Nanobody variants against the MPN domain of Clos_1766

The starting design is a 117-residue nanobody (VHH) set against the MPN domain of the UPF0758 protein Clos_1766 from Alkaliphilus oremlandii. All structures and binding outcomes described here are computed, not measured.

Target sequence: KIKGPDDVSNLLMEEMRYLNKEIFNILLLTTKHDIIAIENISVGSLNASIVHPREVFNRAIKRSSSAIILAHNHPSGDPNPSGEDINITKRLIEAGNIIGISVLDHIIIGDGVYFSMKEHKLI

Starting design: EVQLVESGGGLVQPGGSLTLSCAASGFAVSNAFNAWYRQAPGKKRELVAFINRAGNLYYMDSVKGRFTISRDNAKNSVYLQMNSLRAEDTAVYYCAAVPRRSGRLSWGQGTLVTVSS

Here is the predicted structure of the unmutated complex.
């Protein structure tokens, strides 16, 4: 069960902190925020064309998800977001609001540190 | 101790300009995530712009092309240049930072910007 960004970090840090490429994953959640699945959406440089609402919500709908959490890593080890990270997130939030599947947060994994967009009021 | 002190707010006519300044102490702005937020009466505080440690920029859609965030490492300060101001830009503006690679936001006390005829 996911209660906050620390739970996401505890789950994903060791698998994502050492990667040499950007990996974009989604956590698919029930109404009670239990994890249904963790699915990889892309490998390599992130942009809005690659991390598209169609790809993300196809997975979420097929798993009957109530909500999702976005997660990706920065190979540099610096978890602070870029402008592209925010733009991708806002696009997915808008789509989720229409579809009825909430995007609860976007967690960026660095080298032993993370950045939660919701915790920092970016979203 | 980390401190952020905003200045430069005031009353300005629509179409006018203001420069907000944020003097930082207790950390180097060059090593931080630096942001400006604003809060209009009765609204939630919202992100206006940021500049991250690598220099990558973000602006909310309604301010793109009108506002510019920058920092001056020598003065250890962060700026928000606001041009072509509109009534809807009226808000208390807050300087904020994550002084290290991660952690909570540190906040300034805010400076009021009023855009009115």
């Amino acid at each position: 069960k996911i209660k906050g960004p620390d739970d996401v970090s505890n789950l994903l840090m060791e698998e994502m902190r050492y990667l040499n490429k950007e990996i974009f994953n989604i956590l698919l959640l029930t109404t009670k925020h239990d994890i249904i699945a963790i699915e990889n959406i892309s490998v390599g440089s992130l942009n809005a064309s690659i991390v598209h609402p169609r790809e993300v919500f196809n997975r979420a709908i097929k798993r009957s998800s109530s909500a999702i959490i976005l997660a990706h890593n920065h190979p540099s080890g610096d978890p602070n977001p870029s402008g592209e990270d925010i733009n991708i997130t806002k696009r997915l939030i808008e789509a989720g609001n229409i579809i009825g599947i909430s995007v609860l947060d976007h967690i960026i994994i660095g080298d032993g540190v993370y950045f939660s967009m919701k915790e920092h009021k970016l979203i | 101790e980390v401190q952020l002190v905003e200045s430069g707010g005031g009353l300005v006519q629509p179409g006018g300009s203001l420069t907000l300044s944020c003097a930082a102490s207790g950390f180097a702005v060059s090593n931080a995530f630096n942001a400006w937020y604003r809060q209009a009466p009765g609204k939630k505080r919202e992100l206006v712009a940021f500049i991250n440690r690598a220099g990558n920029l973000y602006y909310m859609d309604s301010v793109k092309g009108r506002f510019t965030i920058s920092r001056d490492n020598a003065k250890n300060s962060v700026y928000l240049q606001m041009n072509s101001l509109r009534a809807e830009d009226t808000a208390v503006y807050y300087c904020a930072a994550v002084p290290r690679r991660s952690g909570r936001l540190s906040w300034g006390q805010g400076t009021l910007v009023t855009v009115s005829s």

Numbering runs sequentially along each chain, without an antibody scheme. The nanobody's CDR2 lies along the target loop around Pro81 and the helix that follows, while Phe33 of CDR1 rests among target Asn80, Pro81, Phe115 and Leu122. CDR3 and the framework residues Tyr37, Leu47 and Trp107 meet the target loop spanning His120 to Leu122. Each step mutates the working design, meaning the best nanobody so far, and is compared with it.

1. What do Arg53→His and Gly103→Leu do? The variant ranks far lower, so the start remains the working design. In CDR2, Arg53 forms a salt bridge with target Asp78, and in CDR3 the Gly103 backbone hydrogen-bonds to target His120. The mutant has no reliable placement on the target, so its contacts cannot show which mutation is responsible.

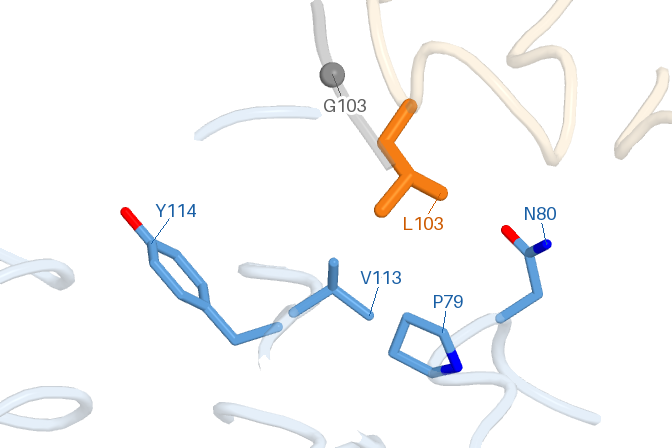
Gly103→Leu is shown with target Pro79, Asn80, Val113 and Tyr114, with the old side chain gray, the new one orange and the target's residues blue. In every panel, a dashed line is a polar contact in that particular model; the discussion ignores those that don't recur across predictions.

2. How do Arg53→Thr and Gly103→Arg fare at the same positions? This pair is predicted to bind better and is carried forward. Thr53 trades the salt bridge to target Asp78 for a hydrogen bond. Arg103 keeps the backbone bond to target His120, adds salt bridges to target Asp6 and Glu119, and both packs against and hydrogen-bonds to target Tyr114. A long, positive side chain plausibly suits this acidic and aromatic patch, though either mutation could supply the gain.

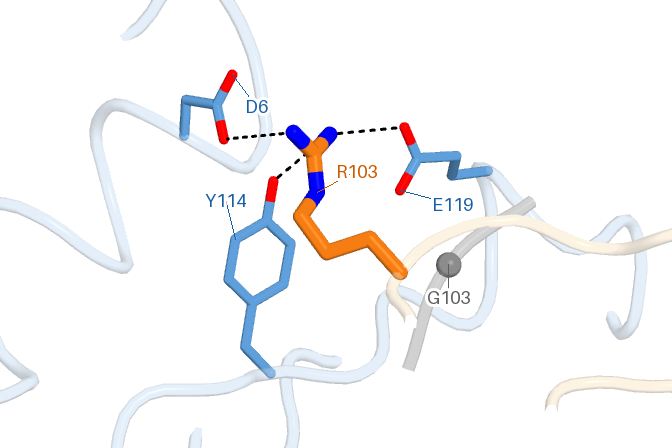
Gly103→Arg is shown with target Asp6, Tyr114 and Glu119.

3. What follows from Ala28→Thr and Phe50→Ser? The modelled interface improves, and both join the working design. Position 28 in CDR1 makes no lasting contact before or after. In CDR2, Phe50 lies against target Pro81, Ser82, Gly83 and Ile86, whereas Ser50 only grazes Ile86. Meanwhile, binder Tyr58 gains packing against target Asn87 and Lys90, and binder Val98 against target Phe115. Removing the ring may let other residues settle closer, although that mutation is not tested alone.

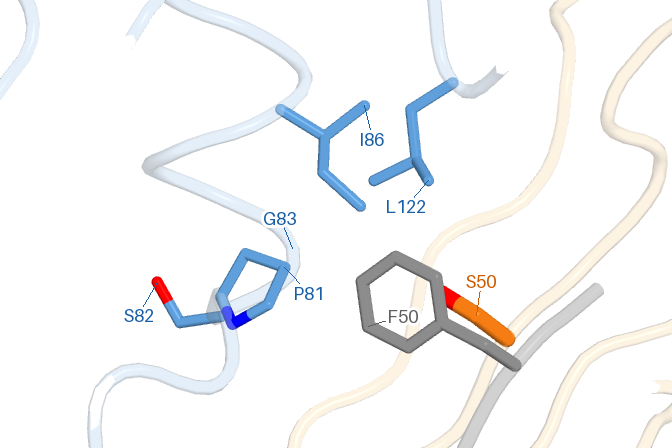
Phe50→Ser is shown with target Pro81, Ser82, Gly83, Ile86 and Leu122.

4. What about Phe33→Met with Arg104→Leu? The pair underperforms badly in silico and is dropped. Phe33 sits among target Asn80, Pro81, Phe115 and Leu122, while Arg104 in CDR3 merely brushes target His120. The variant yields no dependable pose. Exchanging a flat, well-surrounded ring for a flexible chain seems the likelier cause, but that is an inference.

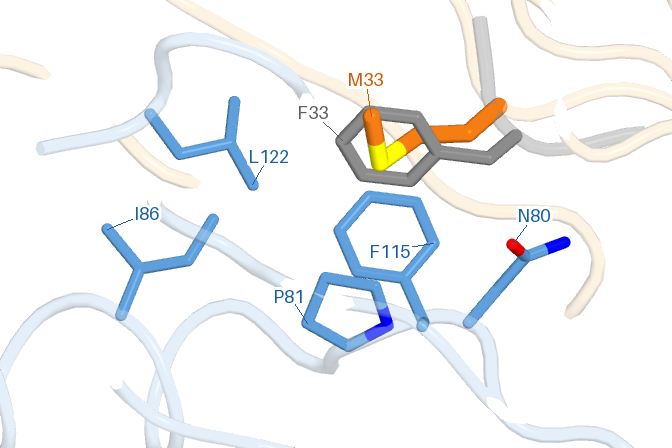
Phe33→Met is shown with target Asn80, Pro81, Ile86, Phe115 and Leu122.

5. What does Asn56→Ser do alone? It ranks higher and is kept. In the working design, Asn56 of CDR2 touches target Ser82 but no longer makes its original hydrogen bond to the backbone of target Gly83. Ser56 makes both contacts, suggesting that a shorter polar side chain fits better at the start of this helix.

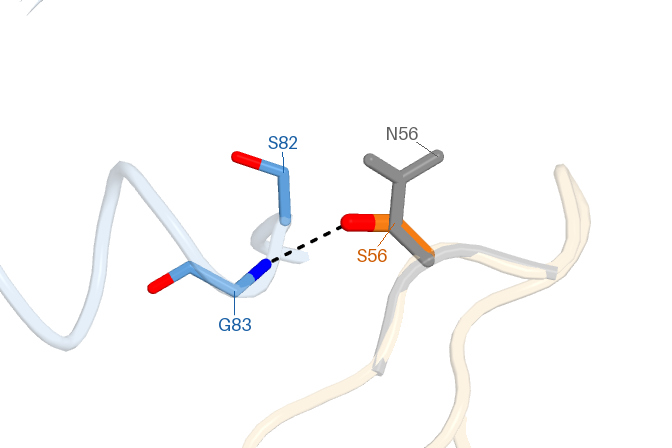
Asn56→Ser is shown with target Ser82 and Gly83.

6. How does the design respond to Asn52→Ser and Arg103→Ile? It is predicted to bind much worse, and neither is retained. Asn52 in CDR2 packs against target Pro81 and hydrogen-bonds to its backbone, while the shorter serine hardly reaches it. Ile103 keeps the backbone bond to target His120 and touches target Val113, but gives up target Asp6 and Tyr114. Binder Val98 also loses contact with target His120. Polar interactions vanish at both mutated sites, so either could contribute.

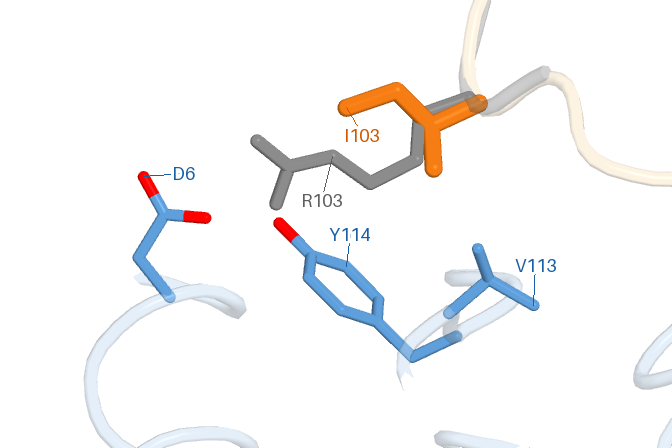
Arg103→Ile is shown with target Asp6, Val113 and Tyr114.

7. What happens with Asn52→Trp and Val98→His? The variant ranks far lower and is set aside. Asn52 bonds to the backbone of target Pro81, and Val98 in CDR3 rests on target Phe115 and His120. Larger side chains could crowd these close contacts, but no trustworthy pose emerges to confirm it.

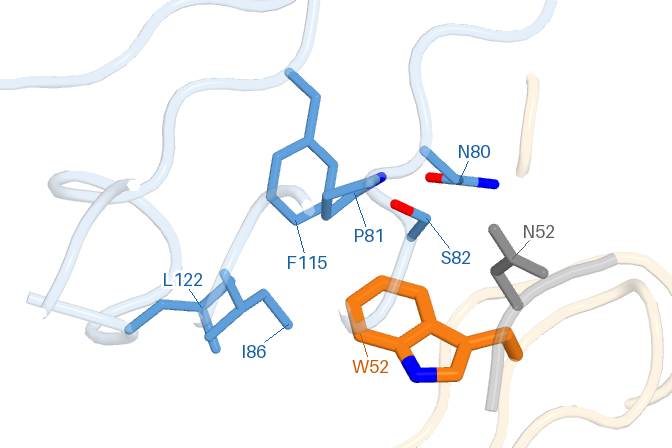
Asn52→Trp is shown with target Asn80, Pro81, Ser82, Ile86, Phe115 and Leu122.

8. What is the effect of Tyr58→Leu? The modelled interface deteriorates sharply, so tyrosine stays. This CDR2 residue lies along the target helix at Ile86, Asn87 and Lys90, and with leucine the nanobody cannot be placed reliably. Hydrophobicity alone appears insufficient: a broad ring with a polar tip probably matches this partly polar surface better.

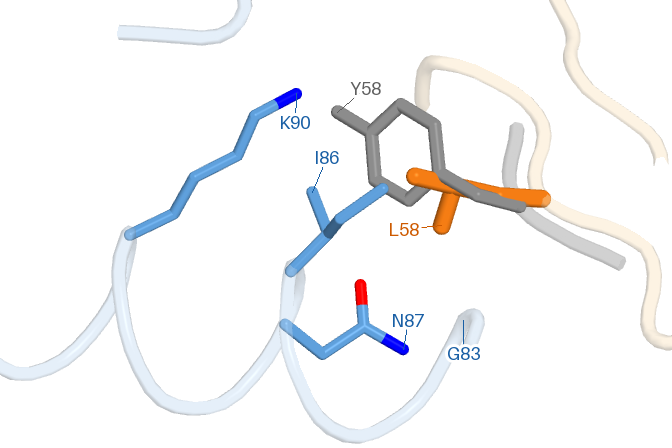
Tyr58→Leu is shown with target Gly83, Ile86, Asn87 and Lys90.

9. Where do Phe33→Ile and Arg101→Tyr lead? Predicted binding is far worse, and the working design stands. Phe33 contacts target Asn80, Pro81, Ile86, Phe115 and Leu122, and Arg101 in CDR3 hydrogen-bonds to the backbone of target Asp111. The mutant's pose is too uncertain to interpret. As in step 4, the result fits a need for the ring at position 33, but a second mutation again clouds the cause.

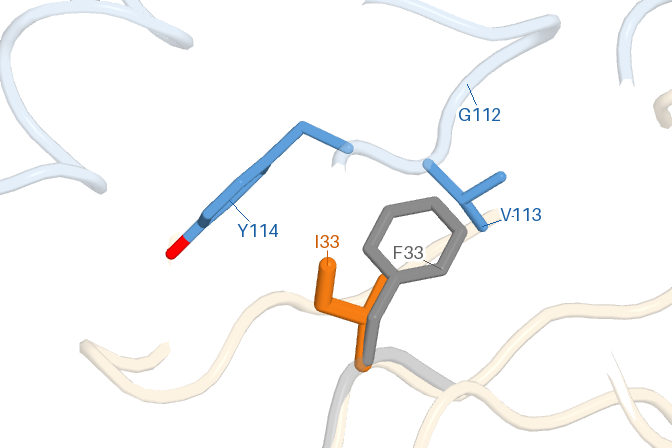
Phe33→Ile is shown with target Gly112, Val113 and Tyr114, with the previous binder superimposed on the new pose.

10. How does Arg104→Tyr compare? It ranks about level and is not adopted. Either side chain only skims target His120, which suggests that this position adds little to the interface. That strengthens the suspicion about Phe33→Met in step 4 without proving it.

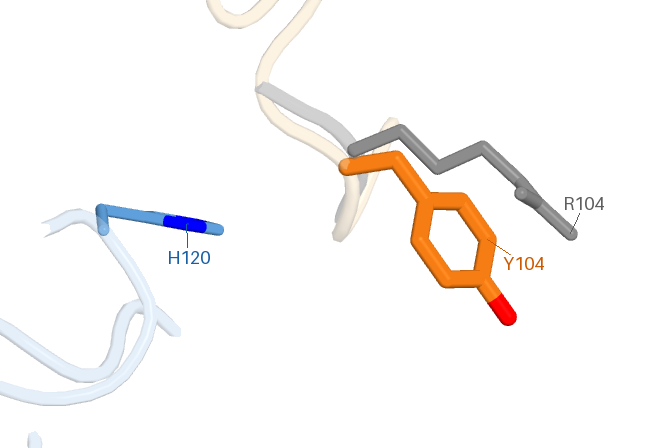
Arg104→Tyr is shown with target His120.

11. What comes of Ser50→Ile and Ser56→Tyr? Together they underperform severely in silico, and both serines remain. Ser50 scarcely meets target Ile86, while Ser56 sits against target Ser82 and bonds to the backbone of target Gly83. No convincing pose is found for the variant. Added bulk may keep CDR2 from approaching the helix, which would agree with steps 3 and 5.

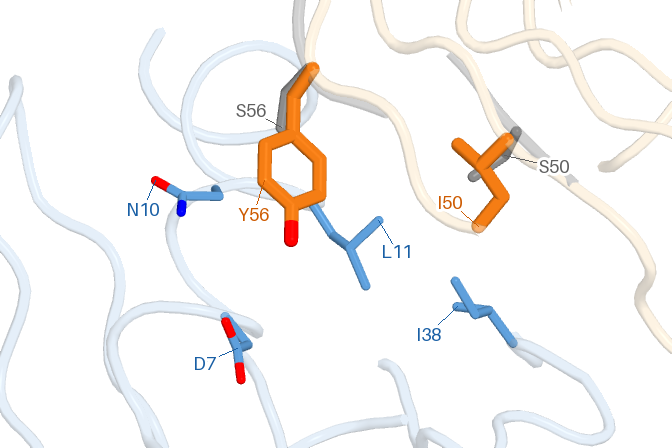
Ser56→Tyr and Ser50→Ile are shown with target Asp7, Asn10, Leu11 and Ile38, with the previous binder superimposed on the new pose.

12. What does Arg103→Ser do? The variant is predicted to bind worse, so arginine is retained. Serine preserves the backbone hydrogen bond to target His120 but loses the salt bridge to target Asp6, along with the packing and hydrogen bond to target Tyr114. It is probably too short to cover this patch.

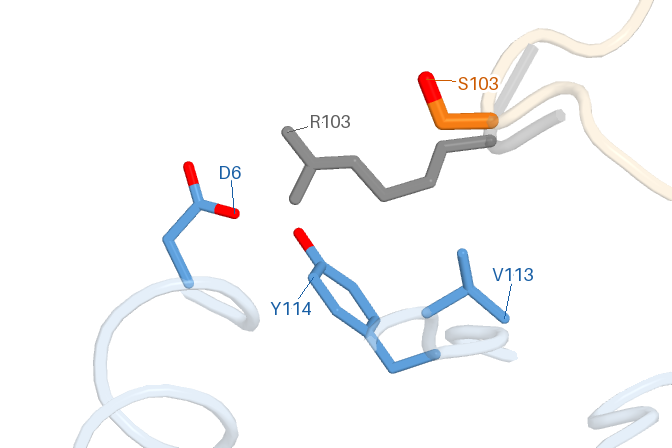
Arg103→Ser is shown with target Asp6, Val113 and Tyr114.

13. And Thr53→Asn with Arg103→His? The pair ranks lower and is left behind. Asn53 still hydrogen-bonds to target Asp78 and adds a bond to target Asn80. His103 holds the backbone bond to target His120 but loses target Asp6 and Tyr114. An added hydrogen bond thus does not guarantee a better design, and this step alone cannot divide the cost between the mutations.

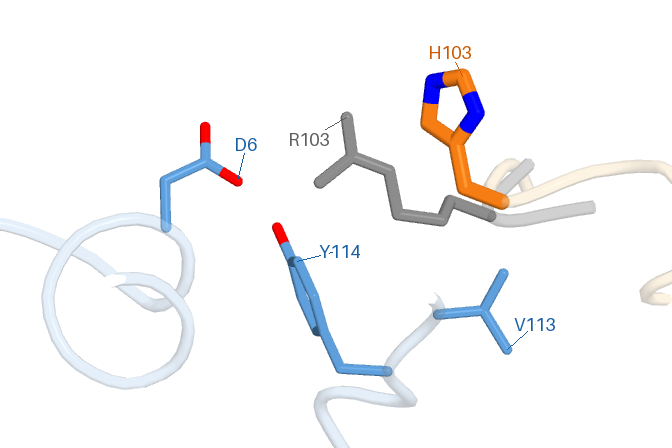
Arg103→His is shown with target Asp6, Val113 and Tyr114.

14. How do Ser56→Leu and Arg104→Gly fare? The modelled interface deteriorates greatly, and neither is kept. Ser56 fits against target Ser82 and Gly83, Arg104 only brushes target His120, and the variant has no well-defined pose. Leucine lacks the hydroxyl to bond with the target backbone and may be too large, while glycine could make CDR3 too flexible.

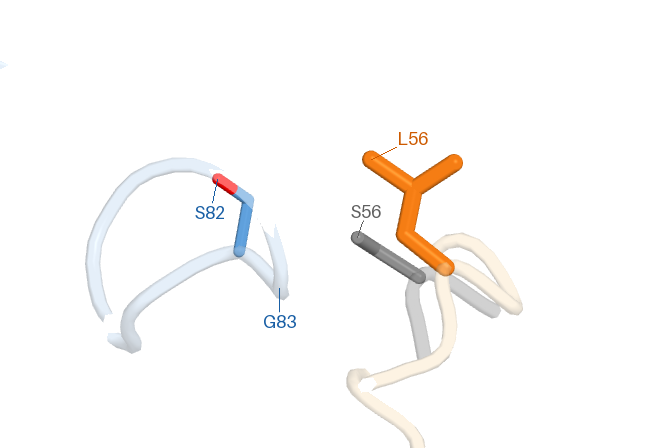
Ser56→Leu is shown with target Ser82 and Gly83.

15. What results from Leu57→Thr? Predicted binding is essentially unchanged, and leucine stays. Both residues make only glancing contact with target Gly83. Although its CDR2 neighbours engage the target, position 57 appears to contribute little through its side chain.

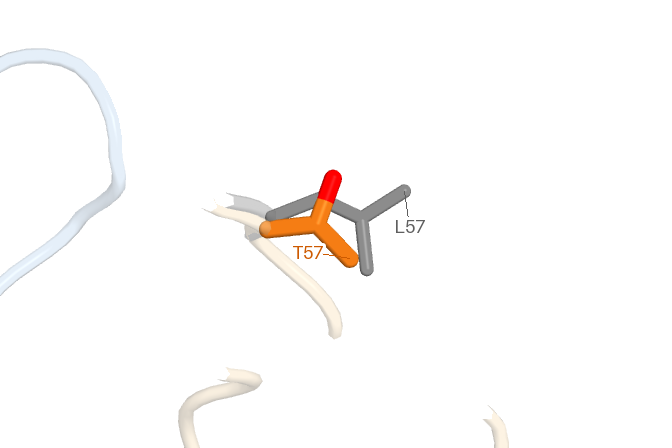
Leu57→Thr is shown with no target residue near enough to be drawn.

16. What if Tyr58→Leu comes with Arg100→Tyr? The combination ranks far lower and is discarded. It removes both the ring that lies on target Ile86, Asn87 and Lys90 and the salt bridge from Arg100 in CDR3 to target Asp78, and no credible pose remains. Tyr58→Leu has a similar effect alone in step 8, so little can be concluded about position 100.

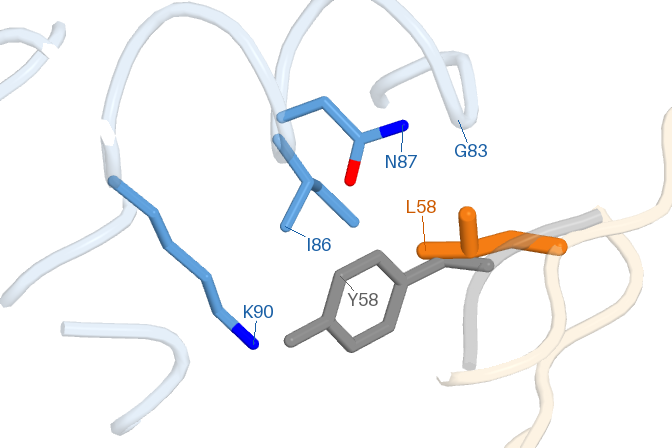
Tyr58→Leu is shown with target Gly83, Ile86, Asn87 and Lys90.

17. How does Arg103→His do by itself? It performs about equally in silico, and the working design keeps arginine. Here histidine gives up the contacts with target Asp6, Tyr114 and His120 and leans on target Val113 instead. Its ring may compensate through packing that serine cannot offer, so the salt bridge appears dispensable. The decline in step 13 therefore points to Thr53→Asn or to the combination.

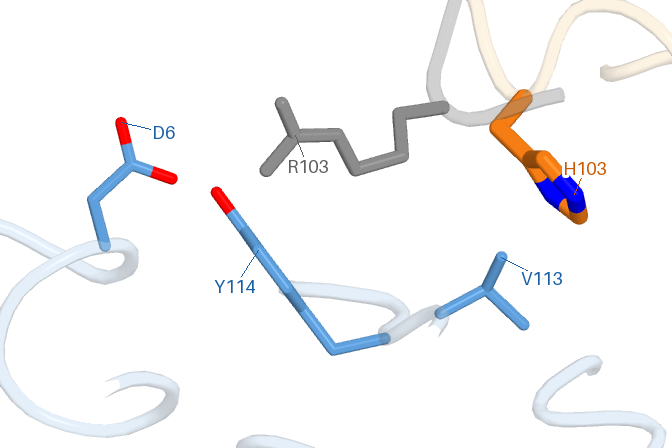
Arg103→His is shown with target Asp6, Val113 and Tyr114.

18. What happens with Thr53→Glu? The variant ranks about the same, and threonine stays. The hydrogen bond to target Asp78 gives way to a close approach of like charges, but Glu53 also packs against and hydrogen-bonds to target Asn80. Binder Val98 gains a backbone bond to target Asn80 while losing its packing on target His120. These gains and losses plausibly cancel.

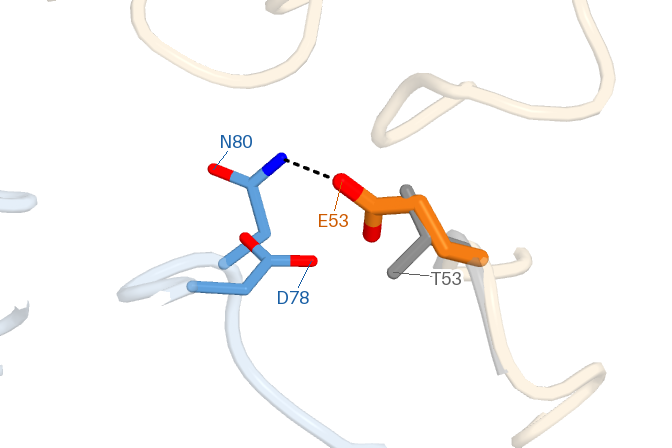
Thr53→Glu is shown with target Asp78 and Asn80.

The best design overall is the working design from step 5, carrying Ala28→Thr, Phe50→Ser, Arg53→Thr, Asn56→Ser and Gly103→Arg. It is predicted to bind far better than the start, and its interface is modelled with confidence.

Final design: EVQLVESGGGLVQPGGSLTLSCAASGFTVSNAFNAWYRQAPGKKRELVASINTAGSLYYMDSVKGRFTISRDNAKNSVYLQMNSLRAEDTAVYYCAAVPRRSRRLSWGQGTLVTVSS

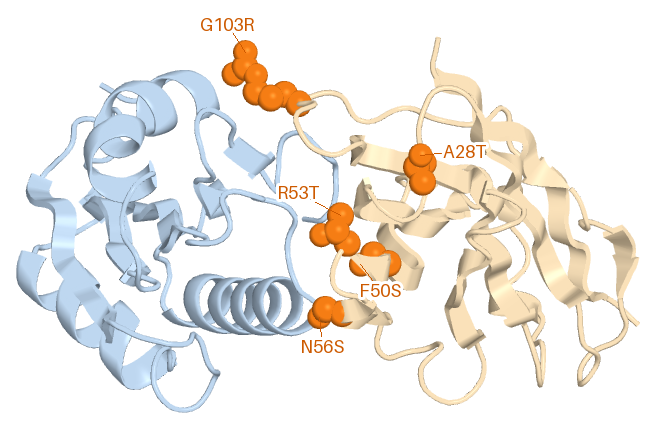
The whole final complex is shown with the target pale blue, the binder pale orange and the side chains that differ from the start as orange spheres.

What, then, does this target want from a binder? The predictions favor aromatic side chains at binder positions 58 and 33. Tyr58 covers the target helix at Ile86, Asn87 and Lys90, and Phe33 occupies the largely hydrophobic patch around target Pro81, Phe115 and Leu122. The case for Tyr58 is firmer, since Phe33 is only changed alongside other residues. Binder Tyr37, Leu47, Leu105 and Trp107 line the target's His120 to Leu122 loop, though alternatives there are untested.

Where CDR2 meets target Pro81 to Ile86, the predictions favor compact polar residues: serine at 56 and, on evidence from paired mutations, serine at 50 and asparagine at 52. At binder position 103 they favor arginine reaching target Asp6 and Tyr114, with histidine about as good. The best design also sets Thr53 and Arg100 against target Asp78 and Val98 against target Phe115, while glutamate at 53, threonine at 57 and tyrosine at 104 are each tolerated.

The clearest things to avoid in the binder are leucine at 58 and serine at 103, each predicted to weaken binding on its own. Paired mutations also argue against removing the ring at 33 or placing bulky side chains at 50, 52 and 56.